Changes to a nanobody against a Polycladomyces GrpB family protein

The target is a GrpB family protein from Polycladomyces.

Target sequence: MPPHPDPIVVVPYDPAWPQVYEQEKEILTKALGSLVLSIHHIGSTAVPCLAAKPIVDILAGVPTLLPLSVYEDRLRPLGYVFQFHDREEGRLFFRKGMPRTHHLHIMEQDSEGFRHHLFFRDYLRLNPDLADEYAELKRRLAQQYREDRAAYVSGKTDWIRQILSRCGNCAGKAPSIGH

Starting nanobody, numbered sequentially along the chain: QVQLVESGGGPVEAGGSLRLSCAASGRNINDYALAWFRQAPGKEREFLSVLFWSTEVTSIADSVKGRFTMSRDPAKITVYLQMNGLKPEDTAVYYCAALESDPVYNYKSFEGSDDWGQGTQVTVSS

Co-folded model of the target and the binder:
């Protein structure tokens, strides 16, 4: 059987991931300029000691979402490829690398989804026992659903929603976390 | 970079309360974690609490849990340390510190931070 083109691989936390993020933030800051209000490291690679897929997730906050071409024209020279627009969450999603090395999420800075992404990161940063629970869940799901990406992602959804439910100032629908 | 000014220290009787303030100024406060530390004479600096500004996610050191709480006032760009049930062993200089949330550092040491206040003295009499 030929290898799956995008297999689920969960690796131990790599302390180099924050530096990979910082290098890319510098590049994105130059390319996007005044279009963005902020750039953040999010997702599991932003949480120390948390095993993850080795893909650095980056969140850019904007005042309001502009037409896609505005972002694509600046991002394409950097190797970013637009993937989808999640209209419920108000999120543009790009990937970089073959195989993937970076994900870029663009959202309105005042949106509930933006707050949920930052809350998830910060909560796990300060609650290492919960980060350990999440790592163990991901390892089990990767073992069980090695070649079924949809099932792997679905298996994390309830756990992520439970974490997000602990946000006292996060109103609205749970975002899609864990791509 | 963030500039930090502590206030609210002073003498207090054992069992009393104080609220320390740390007023912050500078760009992009939403990108920072803010923390309280203290240093008693002859001792190493001790972590007390940390708060991520944008999300208000907070942690308090076990040694002061139940007596100290940390909070913020977004309108004044200020964090507070509410200290109750004060004891003579709480006598120390109290410092506020700021550290960018990215890259991730050890939030109990703030080793990479250049942003510290000058400190405010708390003296608890028996």
């Amino acid at each position: 059987m030929p290898p799956h083109p995008d297999p689920i691989v969960v690796v131990p936390y790599d302390p180099a991931w924050p530096q990979v993020y910082e290098q890319e933030k510098e590049i994105l800051t130059k390319a996007l300029g005044s279009l963005v209000l902020s750039i953040h490291h999010i997702g599991s690679t932003a949480v120390p000691c948390l095993a993850a897929k080795p893909i650095v997730d980056i969140l850019a906050g904007v005042p309001t979402l502009l037409p896609l071409s505005v972002y694509e024209d600046r991002l394409r020279p950097l190797g970013y490829v637009f993937q989808f627009h999640d209209r419920e969450e108000g999120r543009l999603f790009f990937r970089k690398g073959m195989p993937r090395t970076h994900h870029l999420h663009i959202m309105e800075q005042d949106s509930e989804g933006f707050r949920h992404h930052l809350f998830f990161r910060d909560y796990l940063r300060l609650n290492p026992d919960l980060a350990d629970e999440y790592a163990e869940l991901k390892r089990r799901l990767a073992q069980q659903y090695r070649e079924d990406r949809a099932a792997y992602v679905s298996g994390k959804t309830d756990w992520i929603r439970q974490i997000l439910s602990r946000c006292g100032n996060c109103a609205g629908k749970a975002p899609s976390i864990g791509h | 970079q963030v500039q930090l000014v502590e206030s609210g220290g002073g003498p207090v009787e054992a069992g009393g309360s104080l609220r320390l303030s740390c007023a912050a100024s500078g760009r992009n406060i939403n990108d920072y974690a803010l923390a309280w530390f203290r240093q008693a004479p002859g001792k190493e600096r001790e972590f007390l609490s940390v708060l991520f500004w944008s999300t208000e996610v907070t942690s308090i050191a076990d040694s002061v849990k139940g007596r100290f709480t940390m909070s913020r006032d977004p309108a004044k760009i200020t964090v507070y340390l509410q200290m109750n049930g004060l004891k003579p062993e709480d006598t120390a200089v109290y410092y506020c510190a700021a550290l960018e949330s990215d890259p991730v550092y050890n939030y109990k040491s703030f080793e990479g931070s250049d942003d510290w206040g000058q400190g405010t003295q708390v003296t608890v009499s028996s």

All structures and outcomes here come from computation, not from measurement.

Step 1. Our model suggests that Y105F greatly hinders recognition of the target. The binder's Y105, in CDR3, has no consistent contact with the target, yet removing its hydroxyl leaves the complex without a reliable predicted pose. The contacts do not explain this. The starting design remains the current lead.

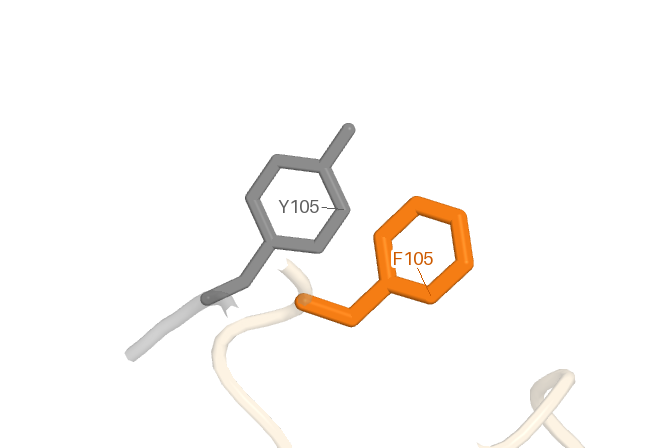
Y105F, with no target residue near enough to draw; close-ups show the old side chain in gray, the new one in orange and target residues in blue. Only one of the repeated predictions is pictured each time, with dashes for its possible hydrogen bonds; the description keeps to bonds found in a majority of the models.

Step 2. The predicted effect of V104L on affinity is strongly detrimental. V104, in the binder's CDR3, only grazes the target's R125, and with leucine the model cannot place the binder convincingly. The longer side chain may disturb the loop, though so faint a contact offers little evidence. The valine stays.

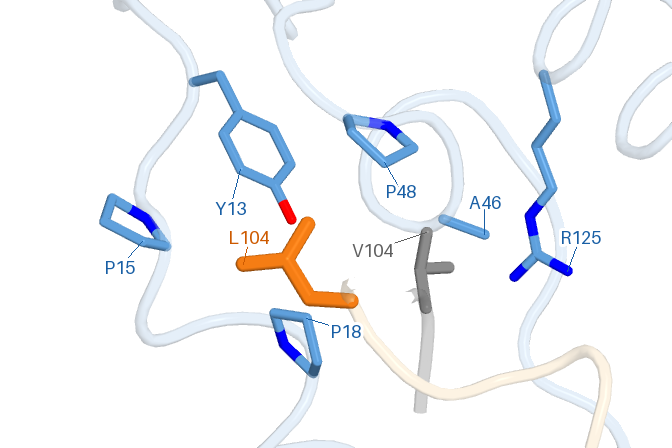
V104L, with target residues Y13, P15, P18, A46, P48 and R125.

Step 3. Next is V57M, which is expected to hurt binding badly. The binder's V57, in CDR2, rests against F119, D122, Y123 and L126 along a target helix. With methionine, no dependable pose emerges. A short, branched side chain probably fits this surface better than a long, flexible one, even though both are nonpolar. The change is dropped.

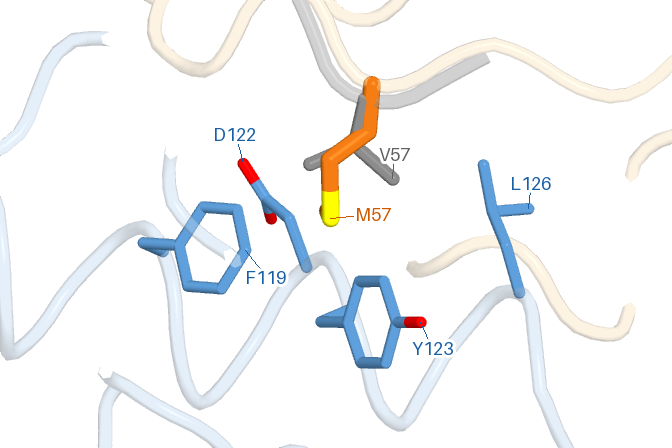
V57M laid onto the earlier design's pose, with target residues F119, D122, Y123 and L126.

Step 4. The model suggests that F52R severely impairs recognition. F52, also in CDR2, lies against the target's D122 and L126. Arginine could in principle pair with D122, but the variant has no trustworthy pose. It gives up an aromatic face beside the leucine and brings positive charge near the target's R121 and R125, either of which could be costly. F52 is kept.

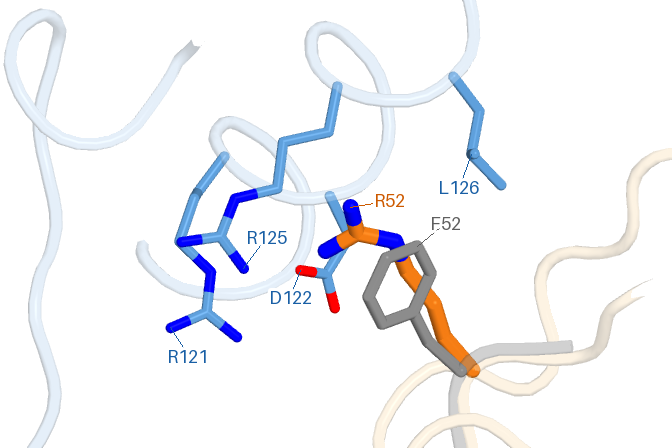
F52R laid onto the earlier design's pose, with target residues R121, D122, R125 and L126.

Step 5. For T55I, the computed effect on affinity is a large loss. The binder's T55, in CDR2, sits against the target's L118 and F119 and hydrogen-bonds to D122. Isoleucine might suit the nonpolar neighbors, but it is bulkier and has no hydroxyl to offer the aspartate. That may be why the model finds no convincing arrangement for it. The current lead is still the starting design.

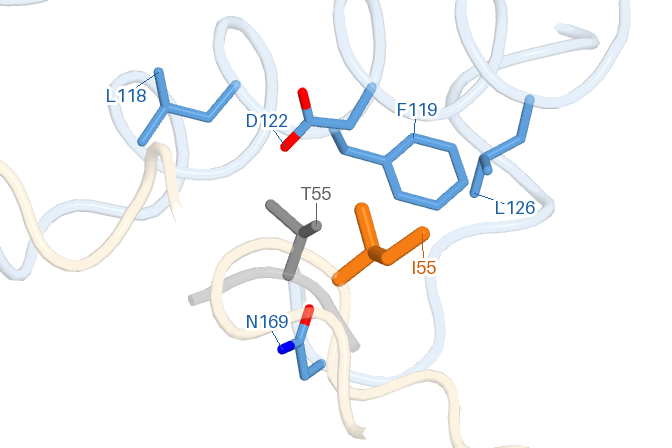
T55I, with target residues L118, F119, D122, L126 and N169.

Step 6. Now consider D102N, which is predicted to help binding. The binder's D102, in CDR3, lies against the target's Y21 and forms a salt bridge with R121. Asparagine gives up that bridge and only brushes P18, Y21, E22, H41 and R125. Elsewhere, the binder's P103 settles against the target's P18 and P48, and its Y107 against L126, while T55 loses touch with F119. A neutral amide may sit more comfortably near the acidic E22 and let the loop pack better, outweighing the lost charge pair. This variant becomes the current lead.

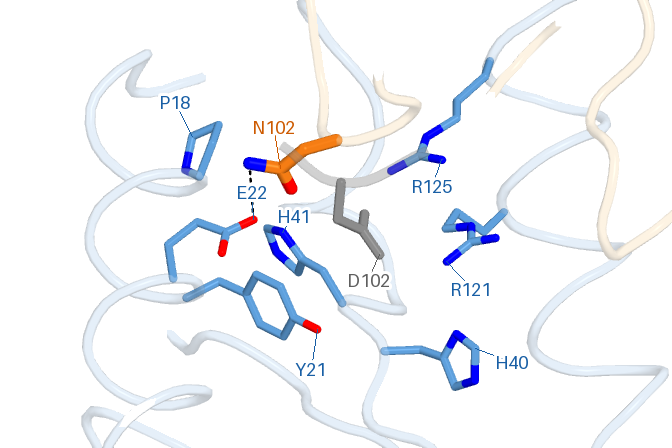
D102N, with target residues P18, Y21, E22, H40, H41, R121 and R125.

Step 7. Our model suggests that T55I, now made alongside N102, sharply weakens recognition. In the current lead, T55 touches the target's L118 and D122 and still hydrogen-bonds to the aspartate. Isoleucine again leaves the pose unresolved. The same result in both backgrounds supports a need for a small polar side chain here, and the change is discarded.

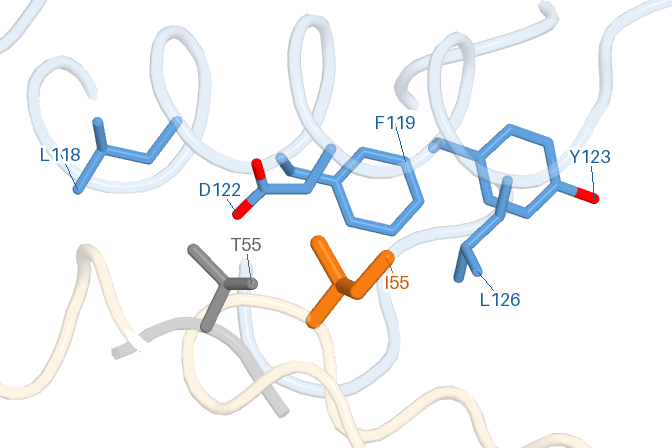
T55I, with target residues L118, F119, D122, Y123 and L126.

Step 8. The expected effect of T55S on affinity is beneficial. Serine preserves the threonine's contacts with the target's L118 and D122, including the hydrogen bond. In addition, the binder's S54 now hydrogen-bonds to the target's R121, and N30 in CDR1 comes to rest on H40. Taken with the isoleucine results, this suggests that the hydroxyl is the useful part and that shedding a methyl group lets nearby residues seat better. The current lead now carries D102N and T55S.

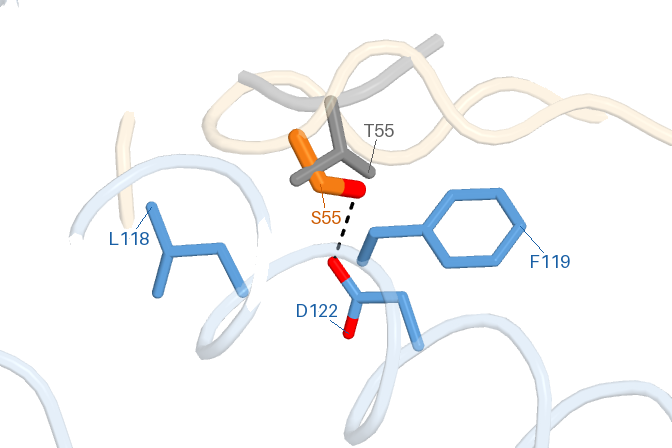
T55S, with target residues L118, F119 and D122.

Step 9. We turn to P103G, which hurts binding in the prediction. The proline, in the binder's CDR3, lies against P18 in a target helix, whereas glycine makes no lasting contact. Losing the ring removes nonpolar surface and probably loosens the loop as well. P103 stays.

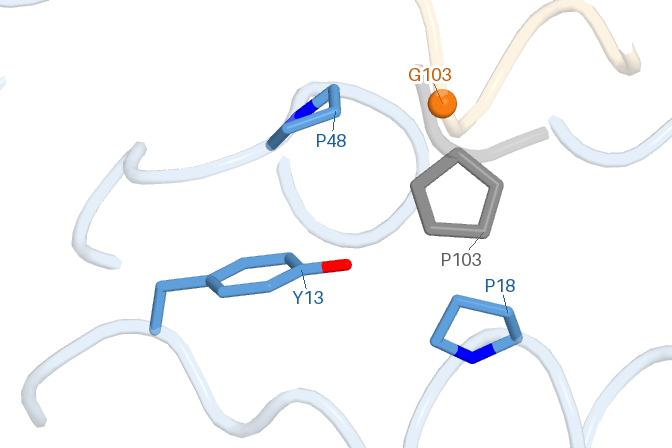
P103G, with target residues Y13, P18 and P48.

Step 10. The model indicates that E56R hinders recognition. The binder's E56, in CDR2, has no regular partner on the target. Arginine reaches the target's R115, placing like charges together, and the pose shifts. The binder's D31 trades its salt bridge with K25 for one with R121 and also packs and hydrogen-bonds with H40. Meanwhile, N30 leaves H40 and F52 leaves the target's R125. Repulsion from R115 is a plausible cause of this rearrangement, and the change is not kept.

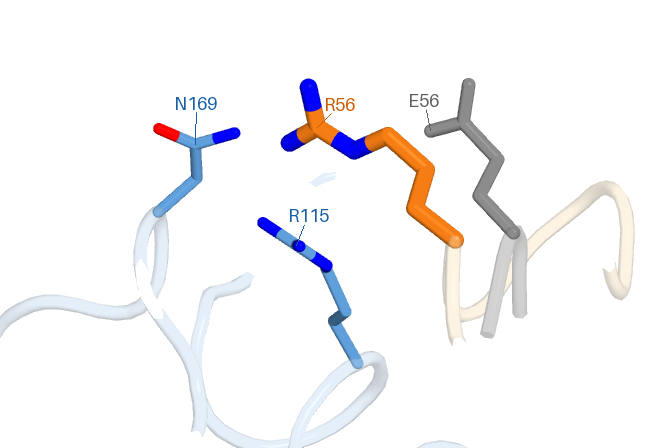
E56R, with target residues R115 and N169.

Step 11. The predicted effect of Y105F on affinity, this time in the current lead, is detrimental. Y105 now lies against P48 in a target loop, and phenylalanine touches both P48 and C49. The added contact brings no benefit. As in step 1, the binder does better with the hydroxyl, although the contacts do not show why. Tyrosine is retained.

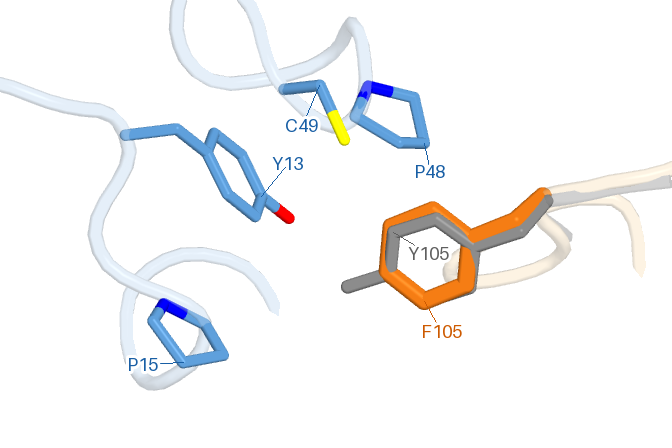
Y105F, with target residues Y13, P15, P48 and C49.

Step 12. Next comes D31Q, which is expected to hurt binding greatly. The binder's D31, in CDR1, forms a salt bridge with the target's K25. Glutamine instead hydrogen-bonds to the backbone of the target's I39. The binder's P103 gains contact with A46, but N30 comes away from H40, S54 loses its hydrogen bond to R121, and N102 leaves P18. With losses in every CDR, the charge pair appears to help hold the whole binder in place. D31 is kept.

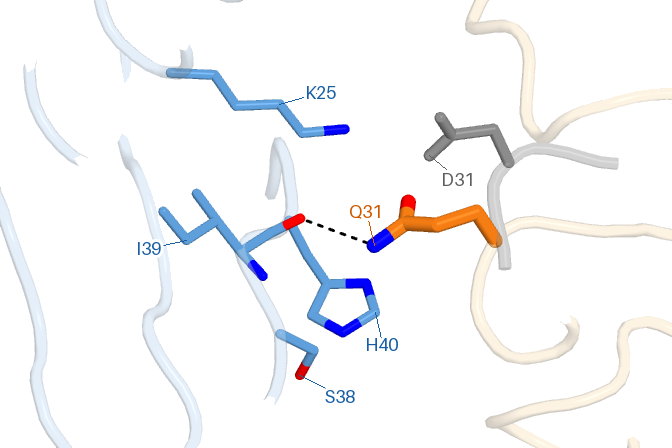
D31Q, with target residues K25, S38, I39 and H40.

Step 13. Our model suggests that S101W strongly hinders recognition. In the current lead, S101 of CDR3 makes only slight contact with the target's R125. Tryptophan presses against both R125 and P48, but the binder's Y105 loses its place on P48, and N102 loses its packing with P18 and its hydrogen bond to H41. The large ring seems to displace its own neighbors, so the serine stays.

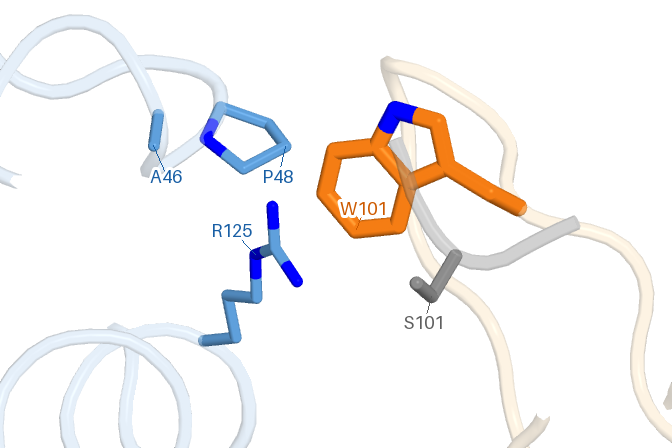
S101W, with target residues A46, P48 and R125.

Step 14. For Y105W, the computed effect on affinity is strongly detrimental. Where the tyrosine rests on the target's P48, tryptophan lies against R125 and L126, and the binder's V104 takes over at P48. The contacts of the binder's N30 with H40, F52 with R125 and S54 with R121 all disappear. Neither aromatic substitute matches tyrosine, which suggests that both its size and its hydroxyl matter. The current lead is unchanged.

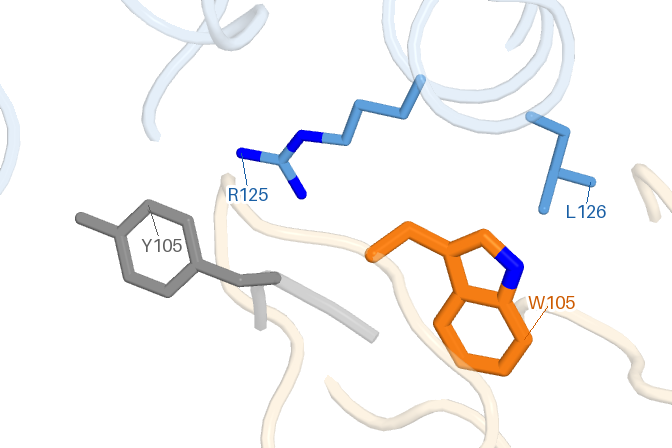
Y105W, with the old binder laid onto the new pose and target residues R125 and L126 drawn.

Step 15. Now take E100R, which is predicted to help binding greatly. The binder's E100, in CDR3, has no stable contact with the target, whereas arginine forms a salt bridge with E22 on a target helix. The reversal probably turns a mild repulsion into an attraction. The same substitution at position 56 meets a positive residue, so the benefit seems to depend on the local partner. This variant becomes the current lead.

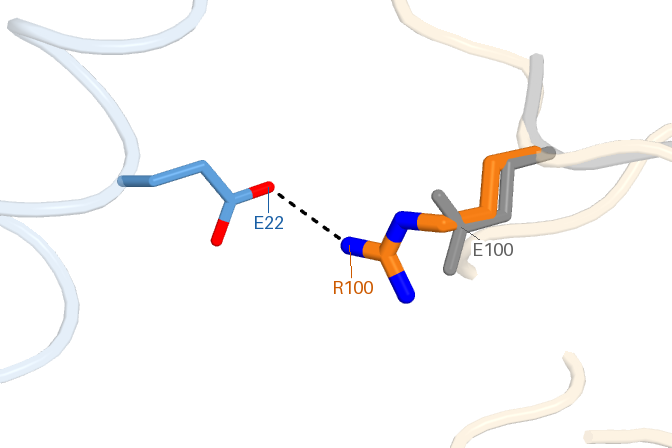
E100R, with target residue E22.

The best design overall carries T55S, E100R and D102N. It ranks far above the starting nanobody in the predictions, and its interface is modelled with confidence.

Final sequence: QVQLVESGGGPVEAGGSLRLSCAASGRNINDYALAWFRQAPGKEREFLSVLFWSSEVTSIADSVKGRFTMSRDPAKITVYLQMNGLKPEDTAVYYCAALRSNPVYNYKSFEGSDDWGQGTQVTVSS

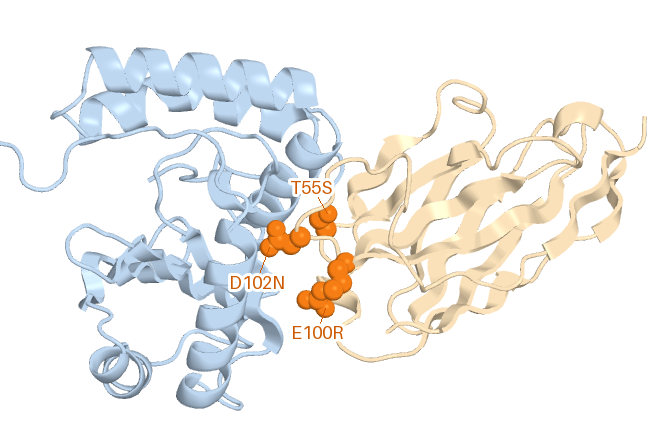
The whole final complex, with the target in pale blue, the binder in pale orange and the side chains that differ from the start as orange spheres.

Along the target helix running from L118 to L126, the predictions favor close packing with well-placed hydroxyls. The binder's V50, F52 and Y107 cover L126, with F52 also touching D122 and R125 and Y107 hydrogen-bonding to the L126 backbone. A compact V57 fits against F119 and D122, and serines at 54 and 55 hydrogen-bond to R121 and D122, respectively.

At the helix bearing the target's E22 and K25, they favor complementary charges: arginine at binder position 100 and aspartate at 31, with N30 resting on the target's H40. In CDR3, they favor a neutral N102 that hydrogen-bonds to the target's H41 and R125, proline at 103 against P18, and tyrosine at 105 against P48 and C49.

The predictions argue against extra bulk at binder positions 55, 57, 101, 104 and 105, against arginine at 52 or 56, and against removing the charge at 31, the ring at 103 or the hydroxyl at 55 or 105. A new contact tends to pay off only when the surrounding ones survive it.